The target was the UPF0122 protein DBX57_03465 from Bacillota: MKHDALTMALLYDYYGELLTEKQRTCFDLYYNQDLSLSEIAEDLGVTRQGVHDTLARAEAQLRDFEEKTGCIAREEAVRAACGQIGAAAHALLAVPGAEEAARQILAAVDKIKE

The starting design was an 86-residue minibinder: SLAYRLRKKGRVIANLAEAAEERYRELMEEGDEESAERLASLIDEILAYESKALRAAAEGDEELAEEYLEKAMQLMEEAFEVINSN

Backbone model:
Amino acid sequence: MKHDALTMALLYDYYGELLTEKQRTCFDLYYNQDLSLSEIAEDLGVTRQGVHDTLARAEAQLRDFEEKTGCIAREEAVRAACGQIGAAAHALLAVPGAEEAARQILAAVDKIKE
Amino acid sequence: SLAYRLRKKGRVIANLAEAAEERYRELMEEGDEESAERLASLIDEILAYESKALRAAAEGDEELAEEYLEKAMQLMEEAFEVINSN
Repeated sequence: MKHDALTMALLYDYYGELLTEKQRTCFDLYYNQDLSLSEIAEDLGVTRQGVHDTLARAEAQLRDFEEKTGCIAREEAVRAACGQIGAAAHALLAVPGAEEAARQILAAVDKIKE
Repeated sequence: SLAYRLRKKGRVIANLAEAAEERYRELMEEGDEESAERLASLIDEILAYESKALRAAAEGDEELAEEYLEKAMQLMEEAFEVINSN
């Protein structure tokens, strides 16, 4: 079955260049161009099982790259922390004497999100 | 764009170097000095190619920057293999 396309797109964006050309070709055809395994096999002149195995290996490698480096997880953690900081700073806008500091914090968070 | 790719791959390289430092110590404790030294050498080469890619990009030579970045990517594949070895 096809794995979560959004998750695979994020992994591929970070780590796809670490895959072999054969793996990238199969991945693009399957996830980005929405071809079936049979259609990819016909297009590349290989077996359907060969396409399946190539994709499975590519997906496993992409997950392993993220397990070792955590680049996506770190991006998500930073985004979540920025959200929490922003919410706290926004609440401070209603506190007398804290408005300027709160605006400075919100501006800093916006720069991080750029 | 090339700037976006350089920032994203730079983050991957930095995180890989951290993982490699921990793996290096594990390999040394296991007595596999050859793998540990190979990993350290691979990381040094990756960082050198990243520096060359960043310099080439700053000078406006996008083709050369992409060539250096591709070399760094190839070495990263080898580094991952050493990190995953027993």

The site was largely helical. Target Tyr14, Tyr15, Leu18, Phe65 and Cys71 offered surface for packing, while Asp13, Glu17, Asp64 and Lys68 supplied charge. The binder's first helix met the acidic Asp13 and Glu17 with basic side chains, and its third helix set nonpolar ones against target Leu18. All structures and binding outcomes here were computed, and none was measured. Each mutant was made from, and compared with, the best design up to that point, called the working design.

As far as binding the target went, Lys8Glu, Lys9Leu and Asn86Arg together were predicted to be strongly detrimental. Binder Lys8 and Lys9 had formed salt bridges with target Asp13 and Glu17, respectively, while binder Asn86 had no stable partner. The mutant could not be placed reliably, perhaps because it removed both bridges and put a carboxylate beside an acidic patch.

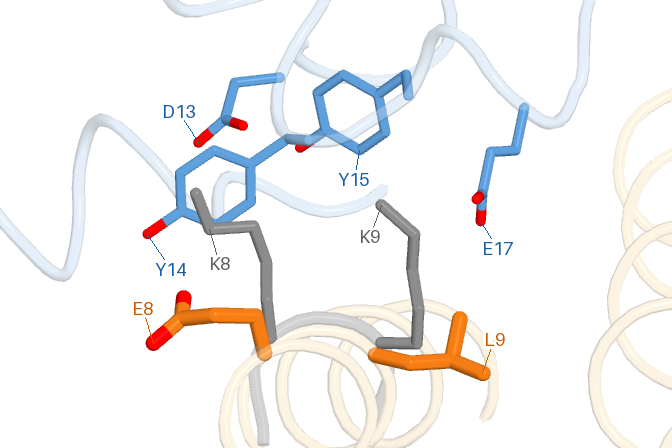
Lys9Leu and Lys8Glu are laid onto the earlier design's pose, with old side chains gray, new ones orange, and target Asp13, Tyr14, Tyr15 and Glu17 blue. Here and below, any dashes link polar atoms that lie close in one sampled model; the text counts only contacts that most of the models share.

Introducing Lys8His, Glu77Ile and Phe80His sharply lowered predicted affinity. Binder Phe80 had rested against target Leu18, Phe65, Lys68 and Thr69, whereas binder Glu77 only grazed the target. No trustworthy complex emerged. Histidine, polar and mostly uncharged, probably substituted poorly for either a nonpolar ring or a salt-bridging lysine.

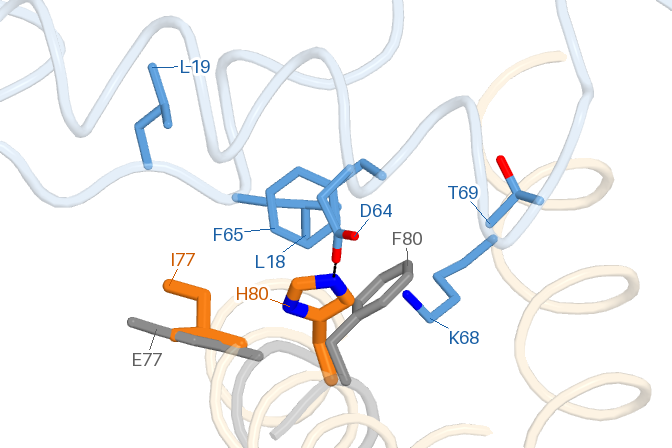
Phe80His and Glu77Ile are shown with target Leu18, Phe65, Lys68 and Thr69.

The expected effect on affinity of Arg5Tyr with Lys8Val was detrimental. Binder Arg5 had paired with target Glu17, so two charge pairs were given up here. That may explain the decline, although the mutant's position on the target was uncertain.

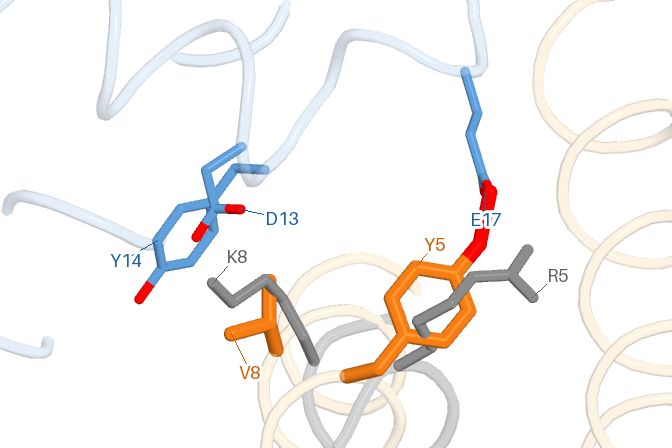
Lys8Val and Arg5Tyr appear beside target Asp13, Tyr14 and Glu17.

For modelled binding, Lys9Ala was about neutral, and it was not kept. Alanine lost the lysine's salt bridge to target Glu17 and its hydrogen bond to the backbone of target Tyr14, and binder Phe80 lost contact with target Leu18. This lysine thus seemed dispensable, possibly because binder Arg5 already paired with the same glutamate.

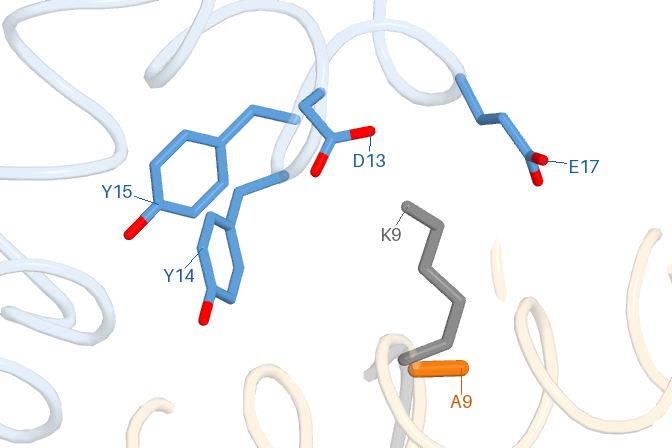
Lys9Ala is shown with target Asp13, Tyr14, Tyr15 and Glu17.

Putting Arg5Met and Met76Leu into the binder greatly reduced its computed affinity and left no dependable pose. The first replacement removed a charged partner of target Glu17, and the second exchanged a flexible chain lying on target Leu18 for a branched one. Either could have been responsible.

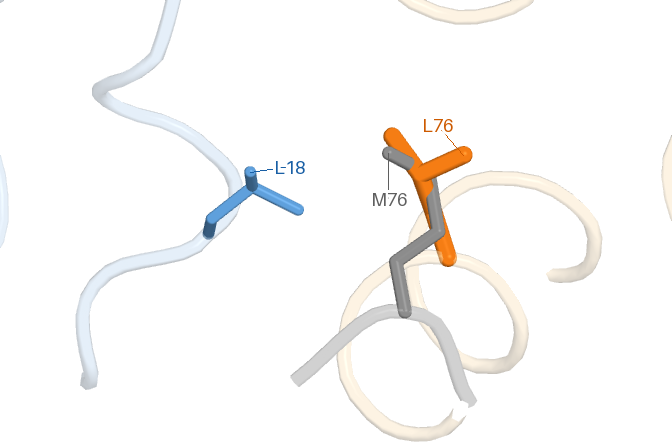
Met76Leu appears beside target Leu18.

The predicted effect of Tyr4Glu, Arg5Thr and Glu77Asp on affinity was highly detrimental. Binder Tyr4 had hydrogen-bonded to target Asp13, next to the salt bridge made by binder Arg5. New contacts could not be assigned, but a more negative first helix would plausibly be repelled by this acidic surface.

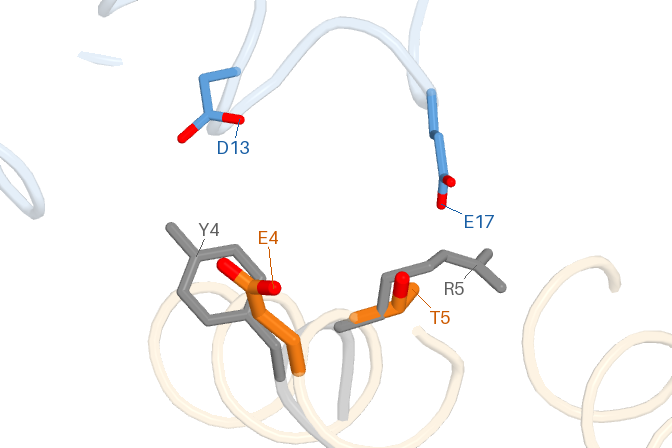
Arg5Thr and Tyr4Glu are shown with target Asp13 and Glu17.

As for binding, Lys8Arg, Lys9Arg and Ile83Gln were computed to be very detrimental. Charge was conserved, yet no convincing complex formed. Arginine's broader head may have fitted poorly where the lysines had sat, or polar glutamine may have spoiled the packing of binder Ile83 against target Lys68.

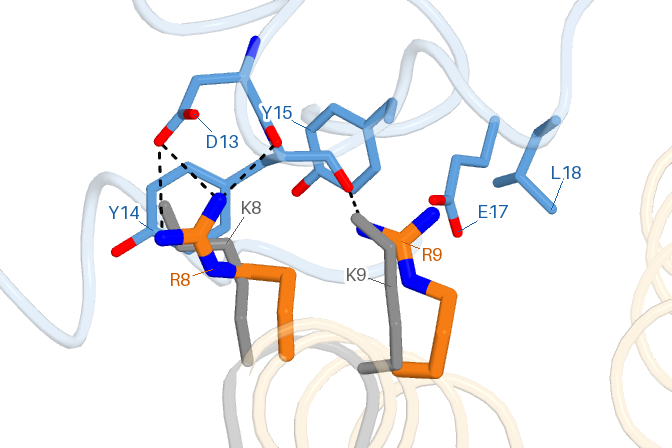
Lys9Arg and Lys8Arg appear with target Asp13, Tyr14, Glu17 and Leu18.

Introducing Arg5His, Lys8Trp and Lys9Met lowered expected affinity steeply. These replacements stripped away the basic side chains that had bridged to target Asp13 and Glu17. The binding geometry became uncertain, consistent with a need for some positive charge here, though tryptophan's bulk could also have interfered.

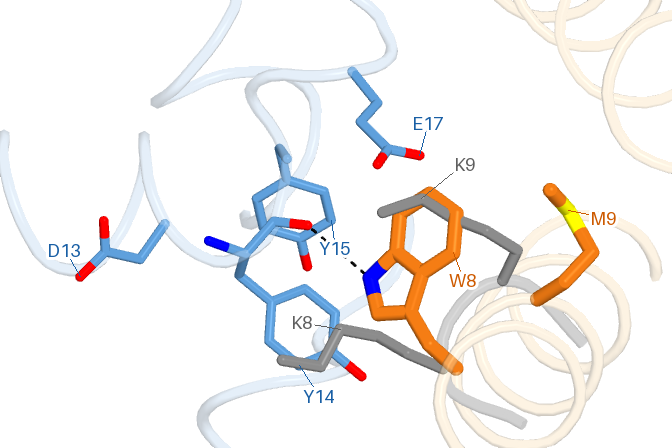
Lys8Trp and Lys9Met are shown with target Asp13, Tyr14, Tyr15 and Glu17.

The modelled effect on affinity of Asn15Leu alone was severely detrimental. Binder Asn15 had nestled against target Thr69 and Cys71 and hydrogen-bonded to the Thr69 backbone. Leucine gave no reliable pose, suggesting that this spot suited the polarity or flat shape of an amide.

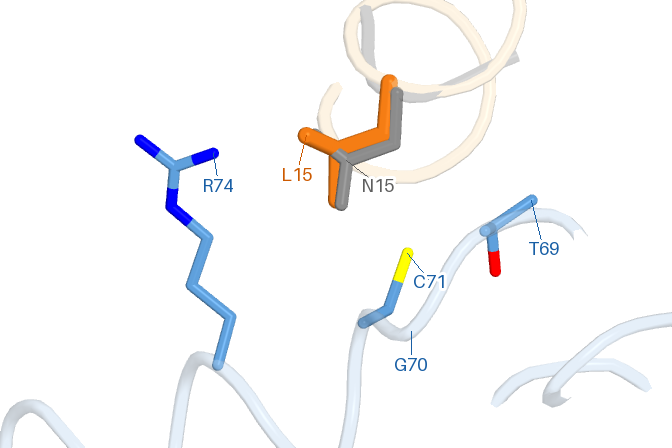
Asn15Leu appears with target Thr69, Gly70, Cys71 and Arg74.

Where binding was concerned, Ala19Lys was predicted to be strongly detrimental, so the starting sequence remained the working design. Binder Ala19 had just brushed target Lys68. The mutant could not be positioned with confidence, but a long cationic side chain there might both crowd and repel that lysine.

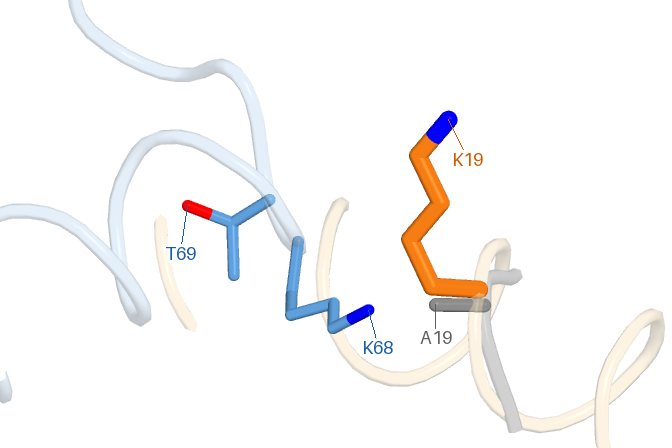
Ala19Lys is shown with target Lys68 and Thr69.

Introducing Glu22Arg and Glu77Arg greatly raised predicted affinity, and both entered the working design. Where binder Glu77 had hardly reached target Leu18, Arg77 packed against it and hydrogen-bonded to the backbone of target Glu17 and Leu18, despite the like charge of target Arg24 nearby. Binder position 22 went from no stable contact to a light touch on target Lys68. Arginine's reach and hydrogen-bond donors made position 77 the likelier contributor, but neither replacement was tested alone.

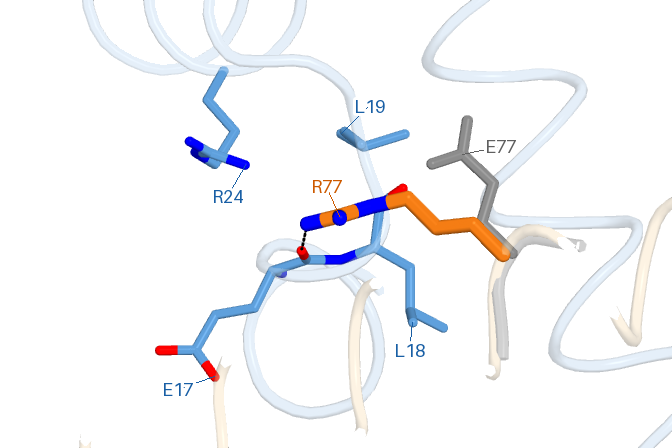
Glu77Arg appears with target Glu17, Leu18, Leu19 and Arg24.

The computed effect on affinity of Arg77Pro with Ile83Arg was heavily detrimental, and no credible pose remained. Proline could not reproduce the hydrogen bonds of binder Arg77 and probably distorted the third helix. At binder position 83, a positive charge replaced a nonpolar side chain that had leaned on target Lys68.

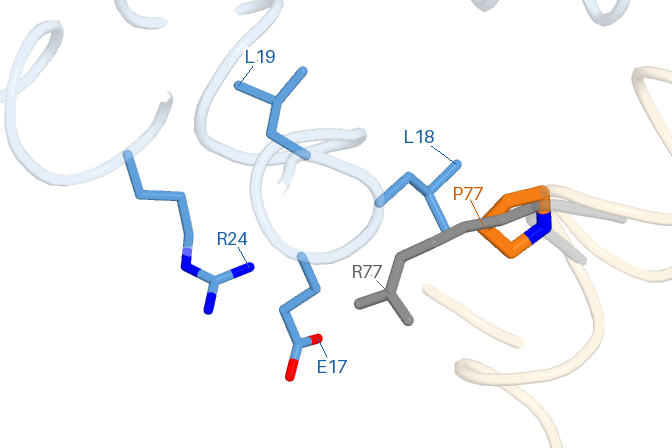
Arg77Pro is shown with target Glu17, Leu18, Leu19 and Arg24.

As far as predicted binding went, Met73Ile was beneficial, and it was carried forward. Methionine had lain against target Leu18, whereas isoleucine lay against target Glu17, and binder Lys9 lost its hydrogen bond to the backbone of target Tyr14. These contacts did not clearly explain the gain, although a less flexible side chain may cost less to immobilize.

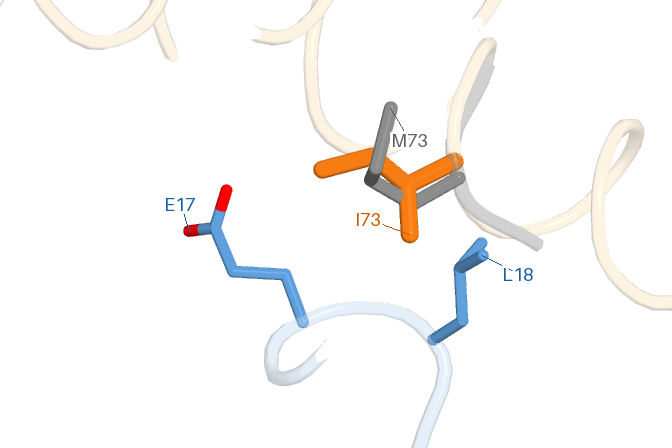
Met73Ile appears beside target Glu17 and Leu18.

Bringing in Glu18Lys and Ile73Val lowered modelled affinity. In the working design, binder Glu18 formed a salt bridge with target Arg74, but lysine found no lasting partner. The shorter valine only skimmed target Glu17 and Leu18, so both lost charge pairing and looser packing may have mattered.

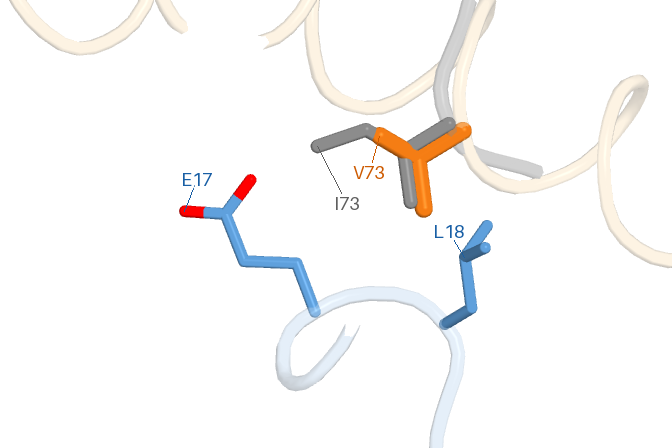
Ile73Val is shown with target Glu17 and Leu18.

The expected effect on affinity of Lys9Met, Arg11Ile and Ser51Asp was beneficial, and all three joined the working design. Binder Arg11 had been resting on target Tyr14, while Ile11 settled against target Cys71, a plausible nonpolar match. Binder Met9 gave up the salt bridge to target Glu17, against which binder Arg5 now packed, and position 51 in the second helix still made no consistent contact. The gain came even though binder Glu70 approached the like-charged target Glu17 and binder Asn15 lost its hydrogen bond to the target backbone. That bond alone therefore seemed unlikely to explain the Asn15Leu result.

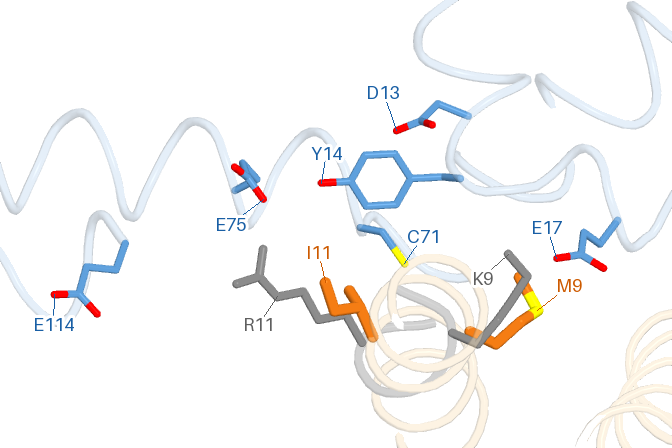
Arg11Ile and Lys9Met appear with target Tyr14, Glu17, Cys71 and Glu75.

For binding the target, Glu18Asp, Met76Phe and Phe80Trp were predicted to be detrimental. Binder Asp18 kept the bridge to target Arg74, and binder Phe76 stayed on target Leu18. Tryptophan retained target Phe65 but traded Leu18 and Thr69 for Asp64 and Lys68. Although binder Met9 and Arg22 gained contacts, binder Ile73 and Arg77 lost their packing against target Leu18, as did binder Ile83 against target Lys68. The larger rings may have unseated the third helix.

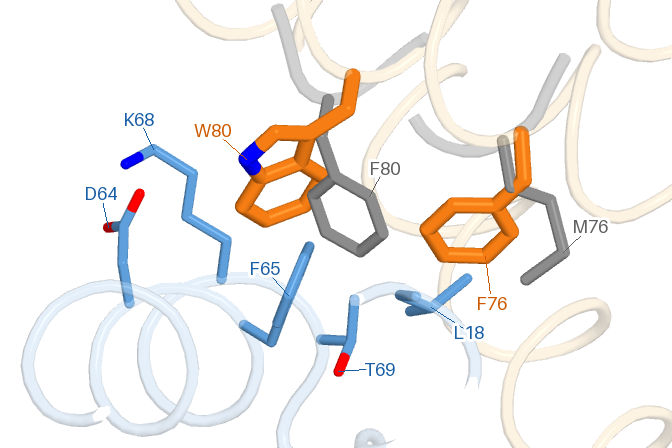
Phe80Trp and Met76Phe are shown with target Leu18, Asp64, Phe65, Lys68 and Thr69.

Introducing Tyr4Lys, Asn15Thr and Met76Leu cut computed affinity sharply. Lysine lost the tyrosine's hydrogen bond and packing with target Asp13. Threonine still met target Thr69 and Cys71, adding Arg74, and leucine remained on target Leu18. Elsewhere, target Tyr14 gained binder Ile11 but lost binder Lys8 and Val12, and binder Ile73 left target Leu18. The damage seemed widespread and could not be assigned to one replacement.

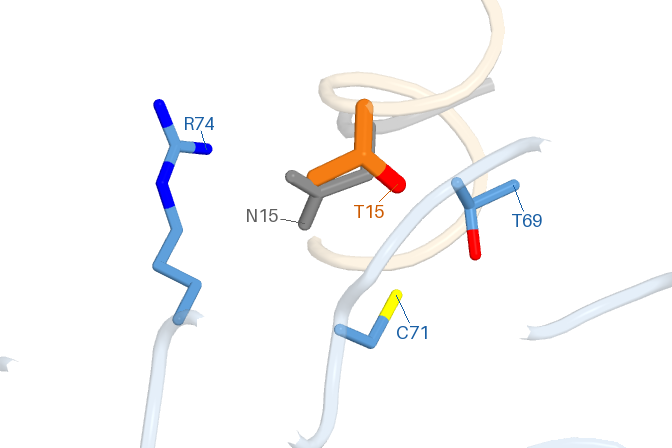
Asn15Thr appears with target Thr69, Cys71 and Arg74.

The best design overall carried Lys9Met, Arg11Ile, Glu22Arg, Ser51Asp, Met73Ile and Glu77Arg. It was predicted to bind far better than the start, through a confidently modelled interface.

Its sequence was: SLAYRLRKMGIVIANLAEAAERRYRELMEEGDEESAERLASLIDEILAYEDKALRAAAEGDEELAEEYLEKAIQLMREAFEVINSN

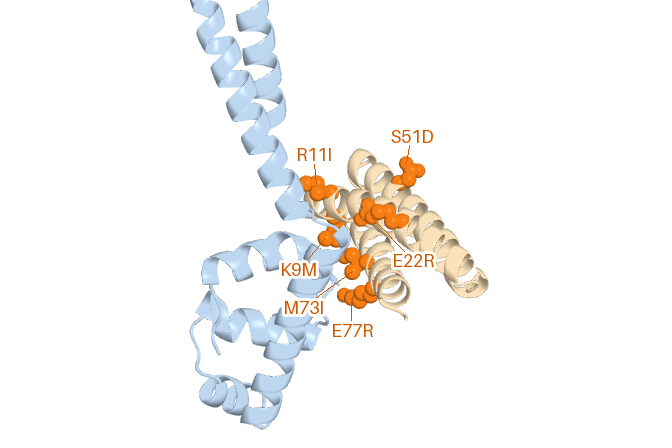
The whole final complex shows the target in pale blue and the binder in pale orange, with side chains that differ from the start as orange spheres.

On the binder's first helix, the predictions favored Tyr4 as a hydrogen-bond donor and Arg5 and Lys8 as positive charges facing target Asp13 and Glu17, while position 9 needed no charge. They also favored nonpolar Ile11 and Val12 against target Cys71, the compact amide of Asn15 beside target Thr69, and an acid at position 18 opposite target Arg74.

On the third helix, they favored nonpolar Ile73, Met76 and Phe80 around target Leu18, with Arg77 reaching the backbone of target Glu17, Leu18 and Leu19. Binder Ile83 lay against target Lys68, and binder Asn84 hydrogen-bonded to target Asp64 and Lys68. The clearest things to avoid in the binder were leucine at 15 and lysine at 19, each tested alone. Combined replacements also argued against acids at 4 or 8, loss of charge at 5 or 8, leucine at 76, larger rings at 76 and 80, proline at 77, and polar side chains at 80 or 83.